# Mutating a nanobody against an Lsr2 DNA-binding domain-containing protein

The target was an Lsr2 DNA-binding domain-containing protein from Streptomycetaceae.

Target sequence: MPIEVVQQVKVNVDGVTYRGELGDKKVITQLEAKLTAYEKSKTDLDEFLAEHGIQREAASTPASPAPKRNRSAGKPGPDASAVRAWAKGKGMEVNDRGAIPKHIVDAYLKENG

Starting nanobody, numbered sequentially along the chain: QVQLQESGGGLVQSGGSLRLSCAASRNISDYKNMGWYRQAPGNQRELVASIDDGGGINYVDSVKGRFTISRDIAENTVYLQMNSLNPEDTAVYYCKGLLRIGSFLIEYWGKGTQVTVSS

Predicted complex (target, then binder):
Amino acid sequence: MPIEVVQQVKVNVDGVTYRGELGDKKVITQLEAKLTAYEKSKTDLDEFLAEHGIQREAASTPASPAPKRNRSAGKPGPDASAVRAWAKGKGMEVNDRGAIPKHIVDAYLKENG
Amino acid sequence: QVQLQESGGGLVQSGGSLRLSCAASRNISDYKNMGWYRQAPGNQRELVASIDDGGGINYVDSVKGRFTISRDIAENTVYLQMNSLNPEDTAVYYCKGLLRIGSFLIEYWGKGTQVTVSS
Repeated sequence: MPIEVVQQVKVNVDGVTYRGELGDKKVITQLEAKLTAYEKSKTDLDEFLAEHGIQREAASTPASPAPKRNRSAGKPGPDASAVRAWAKGKGMEVNDRGAIPKHIVDAYLKENG
Repeated sequence: QVQLQESGGGLVQSGGSLRLSCAASRNISDYKNMGWYRQAPGNQRELVASIDDGGGINYVDSVKGRFTISRDIAENTVYLQMNSLNPEDTAVYYCKGLLRIGSFLIEYWGKGTQVTVSS
């Protein structure tokens, strides 16, 4: 007696768990191909965003101690805490938070570089 | 055509041995992990033994020293050698393959093979 053999499948996609039974090898092969294509599409989008300077914004999780004022923006910057401490020691006016004016950053690098 | 097909179950007396086979339709090296799970009536399915693609092996404590998982890449088959069986080993045994597709993990399961250990 021929018995249709069923393949049990479970996969997690973007945090959602899917499970089912597939009896058709063609459908199983198509599932694997669709997951591959989905991954490629996500990677292609990520590359496009990075190429055009569209960066991942930090979620509600705590940021690293140093802000990710990263070198991928084309101009590496020194640690903001160090620059502020140096500037305050020199008597320069600098905000306690936010961006440090370029002339202060440049002066720091010129003297401490 | 199934991805994973179990065989080798049956009825055996306490103290006896069985060898389960899980034949794969793809190269078993493609699986990140393969293993055996079992489910007795009224219980949840539990891990028995697993082997990863680097050859790392894990057993549940209740079968250590009695069961041995192995694989034969040339035959695309994973084995479970079951020695010193006792009635508490009675269950349906399932083969599982964990396939990586990019960042995704797909679990493939066989339909199971019955192992019954008589006292």

All structures and binding outcomes described here were predicted by computation rather than measured.

1. Under the paired binder mutations L105M and Y108S, both in CDR3, predicted binding to the target was worse. Y108 had rested against target Q7, V9 and I28 and hydrogen-bonded to target E32, whereas serine lost that bond and only grazed the surface. Position 105 made little contact as either leucine or methionine. Losing the aromatic ring was the likelier cause, although the pairing left this unproven. The starting design remained the current lead.

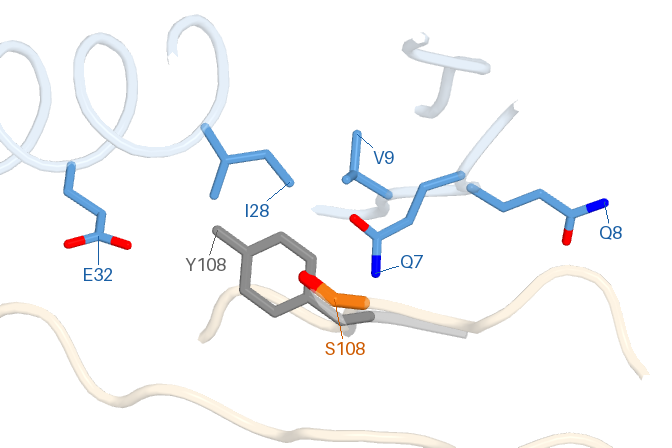
Binder Y108S near target Q7, Q8, V9, I28 and E32, with the old side chain in gray, the new one in orange and target residues in blue. In every panel, a dashed line is a polar contact in that particular model; the description keeps to bonds found in a majority of the models.

2. The L105T mutation boosted predicted affinity for the target. Leucine had merely brushed K10, V11 and N12 on a target strand, while threonine formed a backbone-to-backbone hydrogen bond with N12. Nearby, binder S103 gained a backbone hydrogen bond to target E39, and binder F104 and I106 reached target K42 and L31, respectively. Threonine is β-branched and favors an extended backbone, so it may have helped CDR3 pair with the strand. This variant became the current lead.

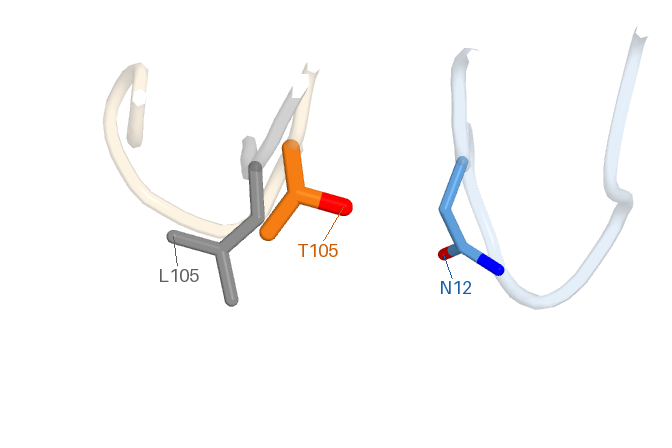
Binder L105T beside target N12, with the old binder laid onto the new pose.

3. With G102A on the binder, computed affinity decreased relative to the current lead. Alanine settled against target E39, which glycine had scarcely reached, but binder L99 lost its contact with target E32, and binder I101 came away from target L35 and T36. Glycine permits backbone angles that other residues resist, and the loop may have needed that freedom to lie along the target helix. G102 was kept.

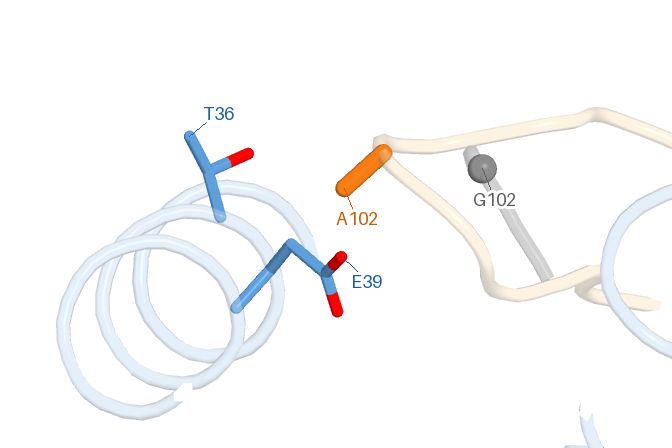
Binder G102A near target T36 and E39, with the old binder laid onto the new pose.

4. All told, the L99N variant was predicted to bind the target more weakly. This CDR3 leucine had leaned on E32 of the target helix, a contact that asparagine hardly maintained, and binder F104 also parted from target K42. A polar amide was perhaps a poor substitute for a nonpolar side chain in supporting the loop. The mutation was dropped.

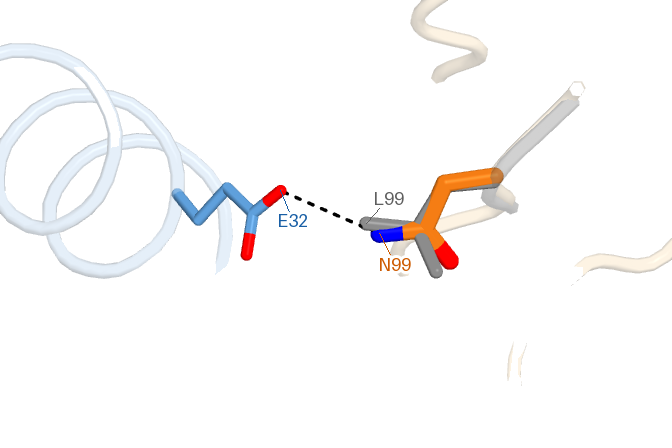
Binder L99N beside target E32.

5. S103R, in CDR3, left modelled affinity for the target higher. Serine had hydrogen-bonded to target E39. The longer arginine lay against target E39 and K42, formed salt bridges with E39 and D46, and hydrogen-bonded to T43. Pairing with these acidic residues plausibly outweighed the cost of placing a positive charge near target K42. S103R joined L105T in the current lead.

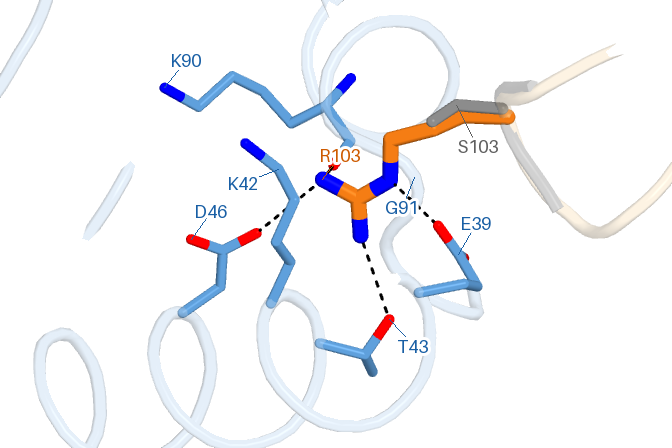
Binder S103R with target E39, K42, T43, D46, K90 and G91.

6. Under R100H and F104S together, both in CDR3, predicted binding was better. Position 100 had no lasting target contact before or after. F104 had spread across target V13, L35, Y38, E39 and K42, whereas serine concentrated on E39, touching it and forming backbone and side-chain hydrogen bonds. Binder R103 gained a backbone hydrogen bond to target E39 but gave up its packing against E39 and K42 and its bond to T43. A small polar residue may have suited this site, but neither mutation was tested alone to establish the credit. Both entered the current lead.

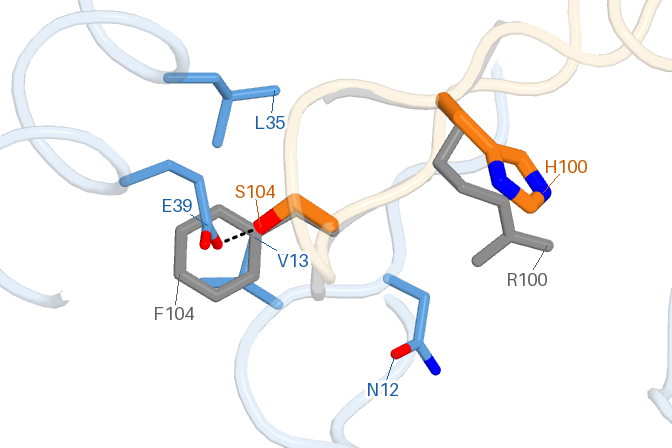
Binder F104S and R100H with target N12, V13, L35 and E39, the old binder laid onto the new pose.

7. The Y108M mutation compromised predicted affinity for the target. Methionine still touched target Q7 but lost tyrosine's contacts with V9 and I28 and its hydrogen bond to E32. Gains elsewhere, including a backbone hydrogen bond from binder L4 to target Q7, did not compensate. Consistent with round 1, the site appeared to favor a broad ring spanning strand and helix, tipped with a hydroxyl. Y108 stayed.

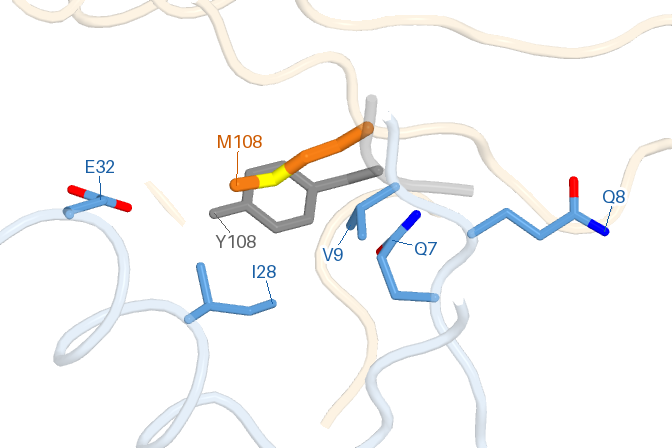
Binder Y108M among target Q7, Q8, V9, I28 and E32.

8. With I106E on the binder, computed affinity decreased sharply relative to the current lead. This CDR3 isoleucine had nestled against target V11, L31 and L35, a hydrophobic patch between strand and helix. The glutamate variant could not be placed reliably, so its contacts were unknown. The cost of burying a charge among nonpolar side chains offered a likely explanation. I106 was retained.

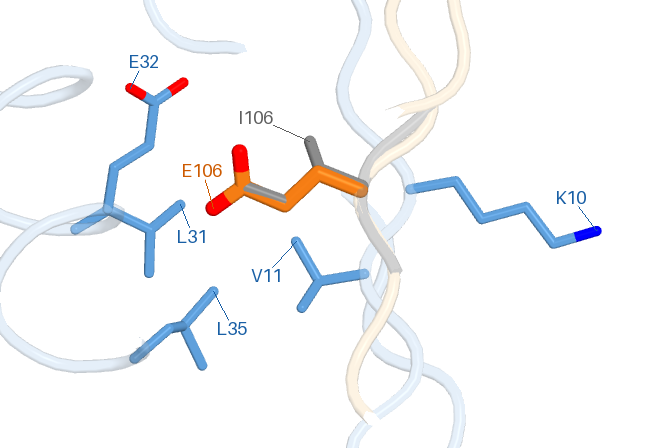
Binder I106E with target K10, V11, L31, E32 and L35.

9. All told, the L99V variant was expected to bind the target about as well as the current lead. Valine made no persistent target contact, although binder I106 now touched target E32, leucine's former partner. Set beside the asparagine of round 4, this suggested that nonpolar character at position 99 mattered more than the direct contact. The current lead kept L99.

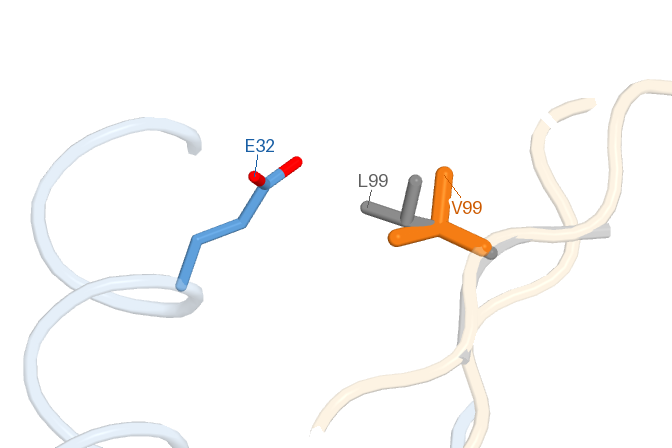
Binder L99V beside target E32.

10. S104R left predicted affinity for the target far lower. Arginine exchanged serine's hydrogen bonds to target E39 for salt bridges with target D14 and E39, and lay across V13, L35 and Y38. These contacts looked favorable and did not readily explain so large a loss. One possibility was that drawing a bulky, charged group out of water onto a partly hydrophobic surface cost more than the salt bridges returned. The mutation was discarded.

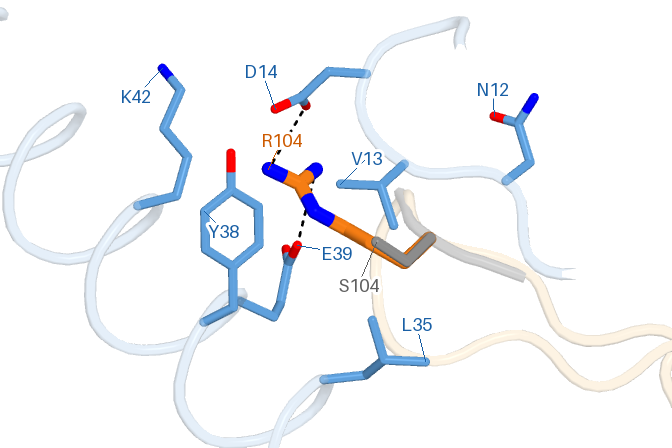
Binder S104R among target N12, V13, D14, L35, Y38, E39 and K42.

11. Under R103N, modelled binding to the target was essentially unaffected. Asparagine preserved the backbone hydrogen bond to target E39, while losing both the salt bridge to target D46 and the proximity to the positively charged target R56. The lost attraction and the relieved repulsion may have offset each other. Arginine had improved on serine in round 5, but its charge seemed dispensable in this later background. R103 remained in the current lead.

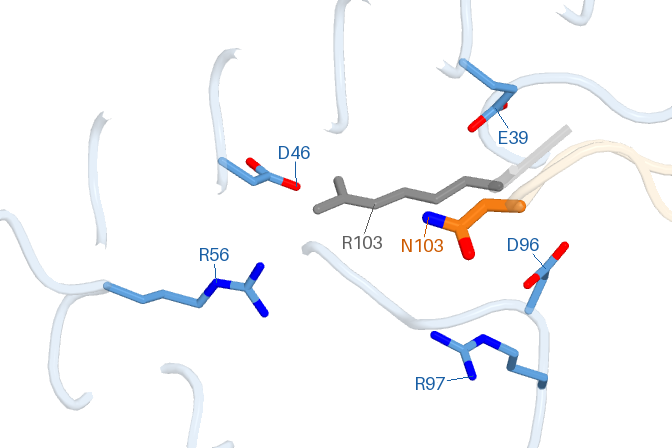
Binder R103N with target E39, D46, R56, D96 and R97.

12. The S104P mutation largely spared predicted affinity for the target. Proline gave up serine's hydrogen bonds to target E39 but fitted against target V13 and E39. Binder R103 also regained its packing against target E39, while binder I101 lost touch with target E32. The hydrogen bonds thus appeared replaceable, and compactness may have been what distinguished serine and proline from arginine. S104 was kept.

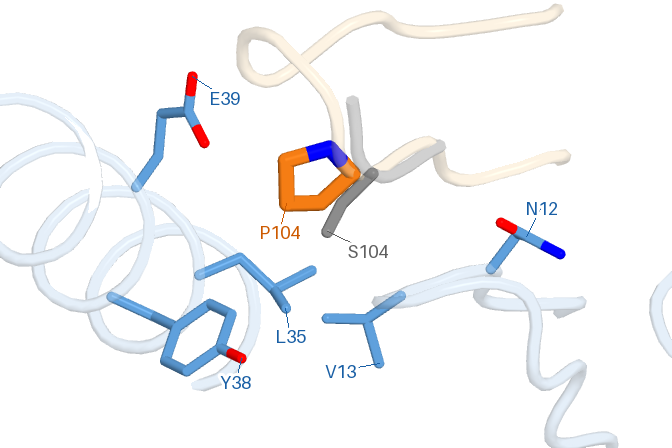
Binder S104P near target N12, V13, L35, Y38 and E39.

13. With N33Y in CDR1 and I101H in CDR3, computed affinity decreased relative to the current lead. N33 had made no stable target contact, and tyrosine reached target K90. Histidine maintained isoleucine's contacts with target E32 and L35 but replaced the packing against T36 with a hydrogen bond. Meanwhile, binder I106 lost contact with target V11. That disturbance of the hydrophobic patch may have mattered, though the loss could not be assigned to either mutation alone. Neither was carried forward.

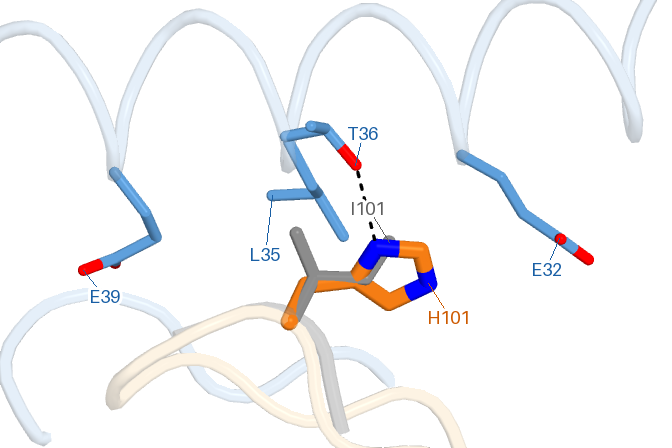
Binder I101H beside target E32, L35, T36 and E39.

14. All told, the E107D variant was predicted to bind the target much as before. Both acidic residues at this CDR3 position lay against target K10 and shared a backbone-to-backbone hydrogen bond with it. Shortening the side chain was presumably tolerated because the main-chain pairing and the charge were preserved. The current lead retained E107.

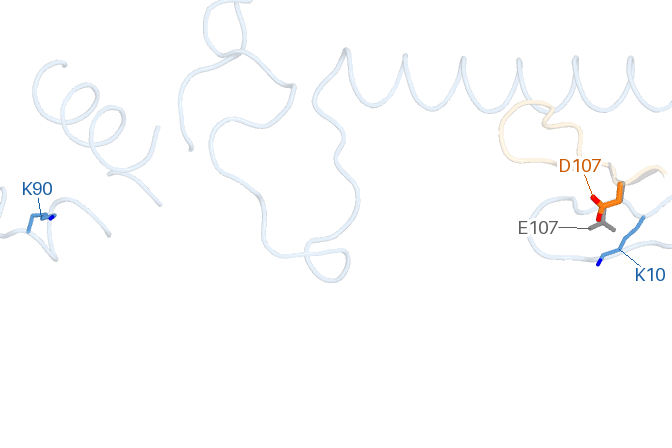
Binder E107D with target K10 and K90.

15. It seemed from the prediction that N58K left affinity for the target about where it was. Neither asparagine nor lysine at this CDR2 position engaged the target consistently, so the added charge probably lay too far from the interface to matter. The mutation was not adopted.

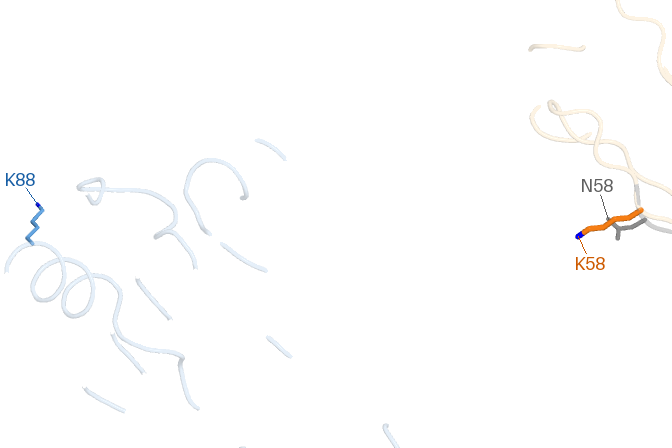
Binder N58K with target K88.

16. Under T105P, predicted binding to the target was much worse. Proline kept the backbone-to-backbone hydrogen bond with target N12 and also pressed against that residue, and binder W109 gained packing against target Q8. However, binder S104 lost its backbone hydrogen bond to target E39, and binder I106 withdrew from target L31. The constrained ring, tolerated at position 104, may here have distorted the segment that positioned both neighbors. T105 stayed.

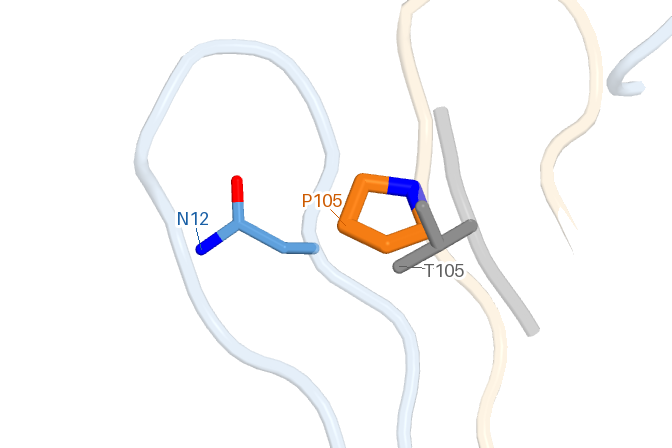
Binder T105P beside target N12.

The best design overall was the one from round 6, carrying R100H, S103R, F104S and L105T. It was predicted to bind far better than the starting nanobody, and its interface was modelled with moderate confidence.

Final sequence: QVQLQESGGGLVQSGGSLRLSCAASRNISDYKNMGWYRQAPGNQRELVASIDDGGGINYVDSVKGRFTISRDIAENTVYLQMNSLNPEDTAVYYCKGLLHIGRSTIEYWGKGTQVTVSS

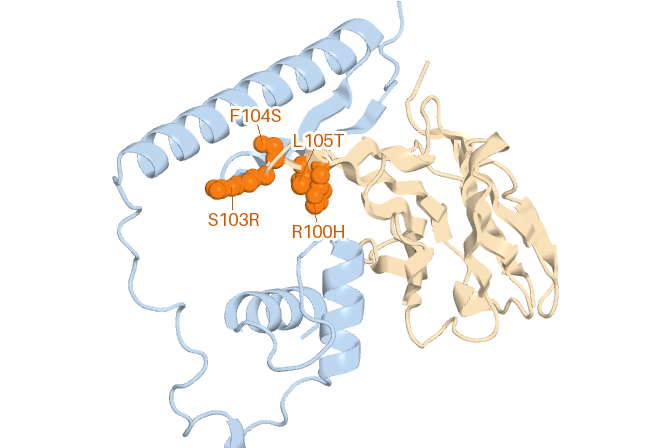
The whole final complex, with the target in pale blue, the binder in pale orange and the side chains that differ from the start as orange spheres.

The predictions favored a binder whose CDR3 paired with the target strand while covering the adjacent helix. Binder T105, E107 and framework W109 bonded backbone to backbone with target N12, K10 and Q8, respectively. Between them, the preferred side chains were a hydrophobic I106 against target V11, L31 and L35, and an aromatic Y108 reaching target Q7, V9, I28 and E32. Binder I101 covered target E32, L35 and T36, framework Q3 met target Q7 and I28, and CDR1 R26 formed a salt bridge with target E32, although no round isolated their contributions.

Elsewhere in the binder loop, the predictions favored leucine or valine at 99, glycine at 102, arginine or asparagine at 103, a compact serine or proline at 104, threonine at 105 and either acidic residue at 107. They argued most strongly against glutamate at 106, arginine at 104 and proline at 105, and also against a polar amide at 99, alanine at 102 and loss of the tyrosine at 108.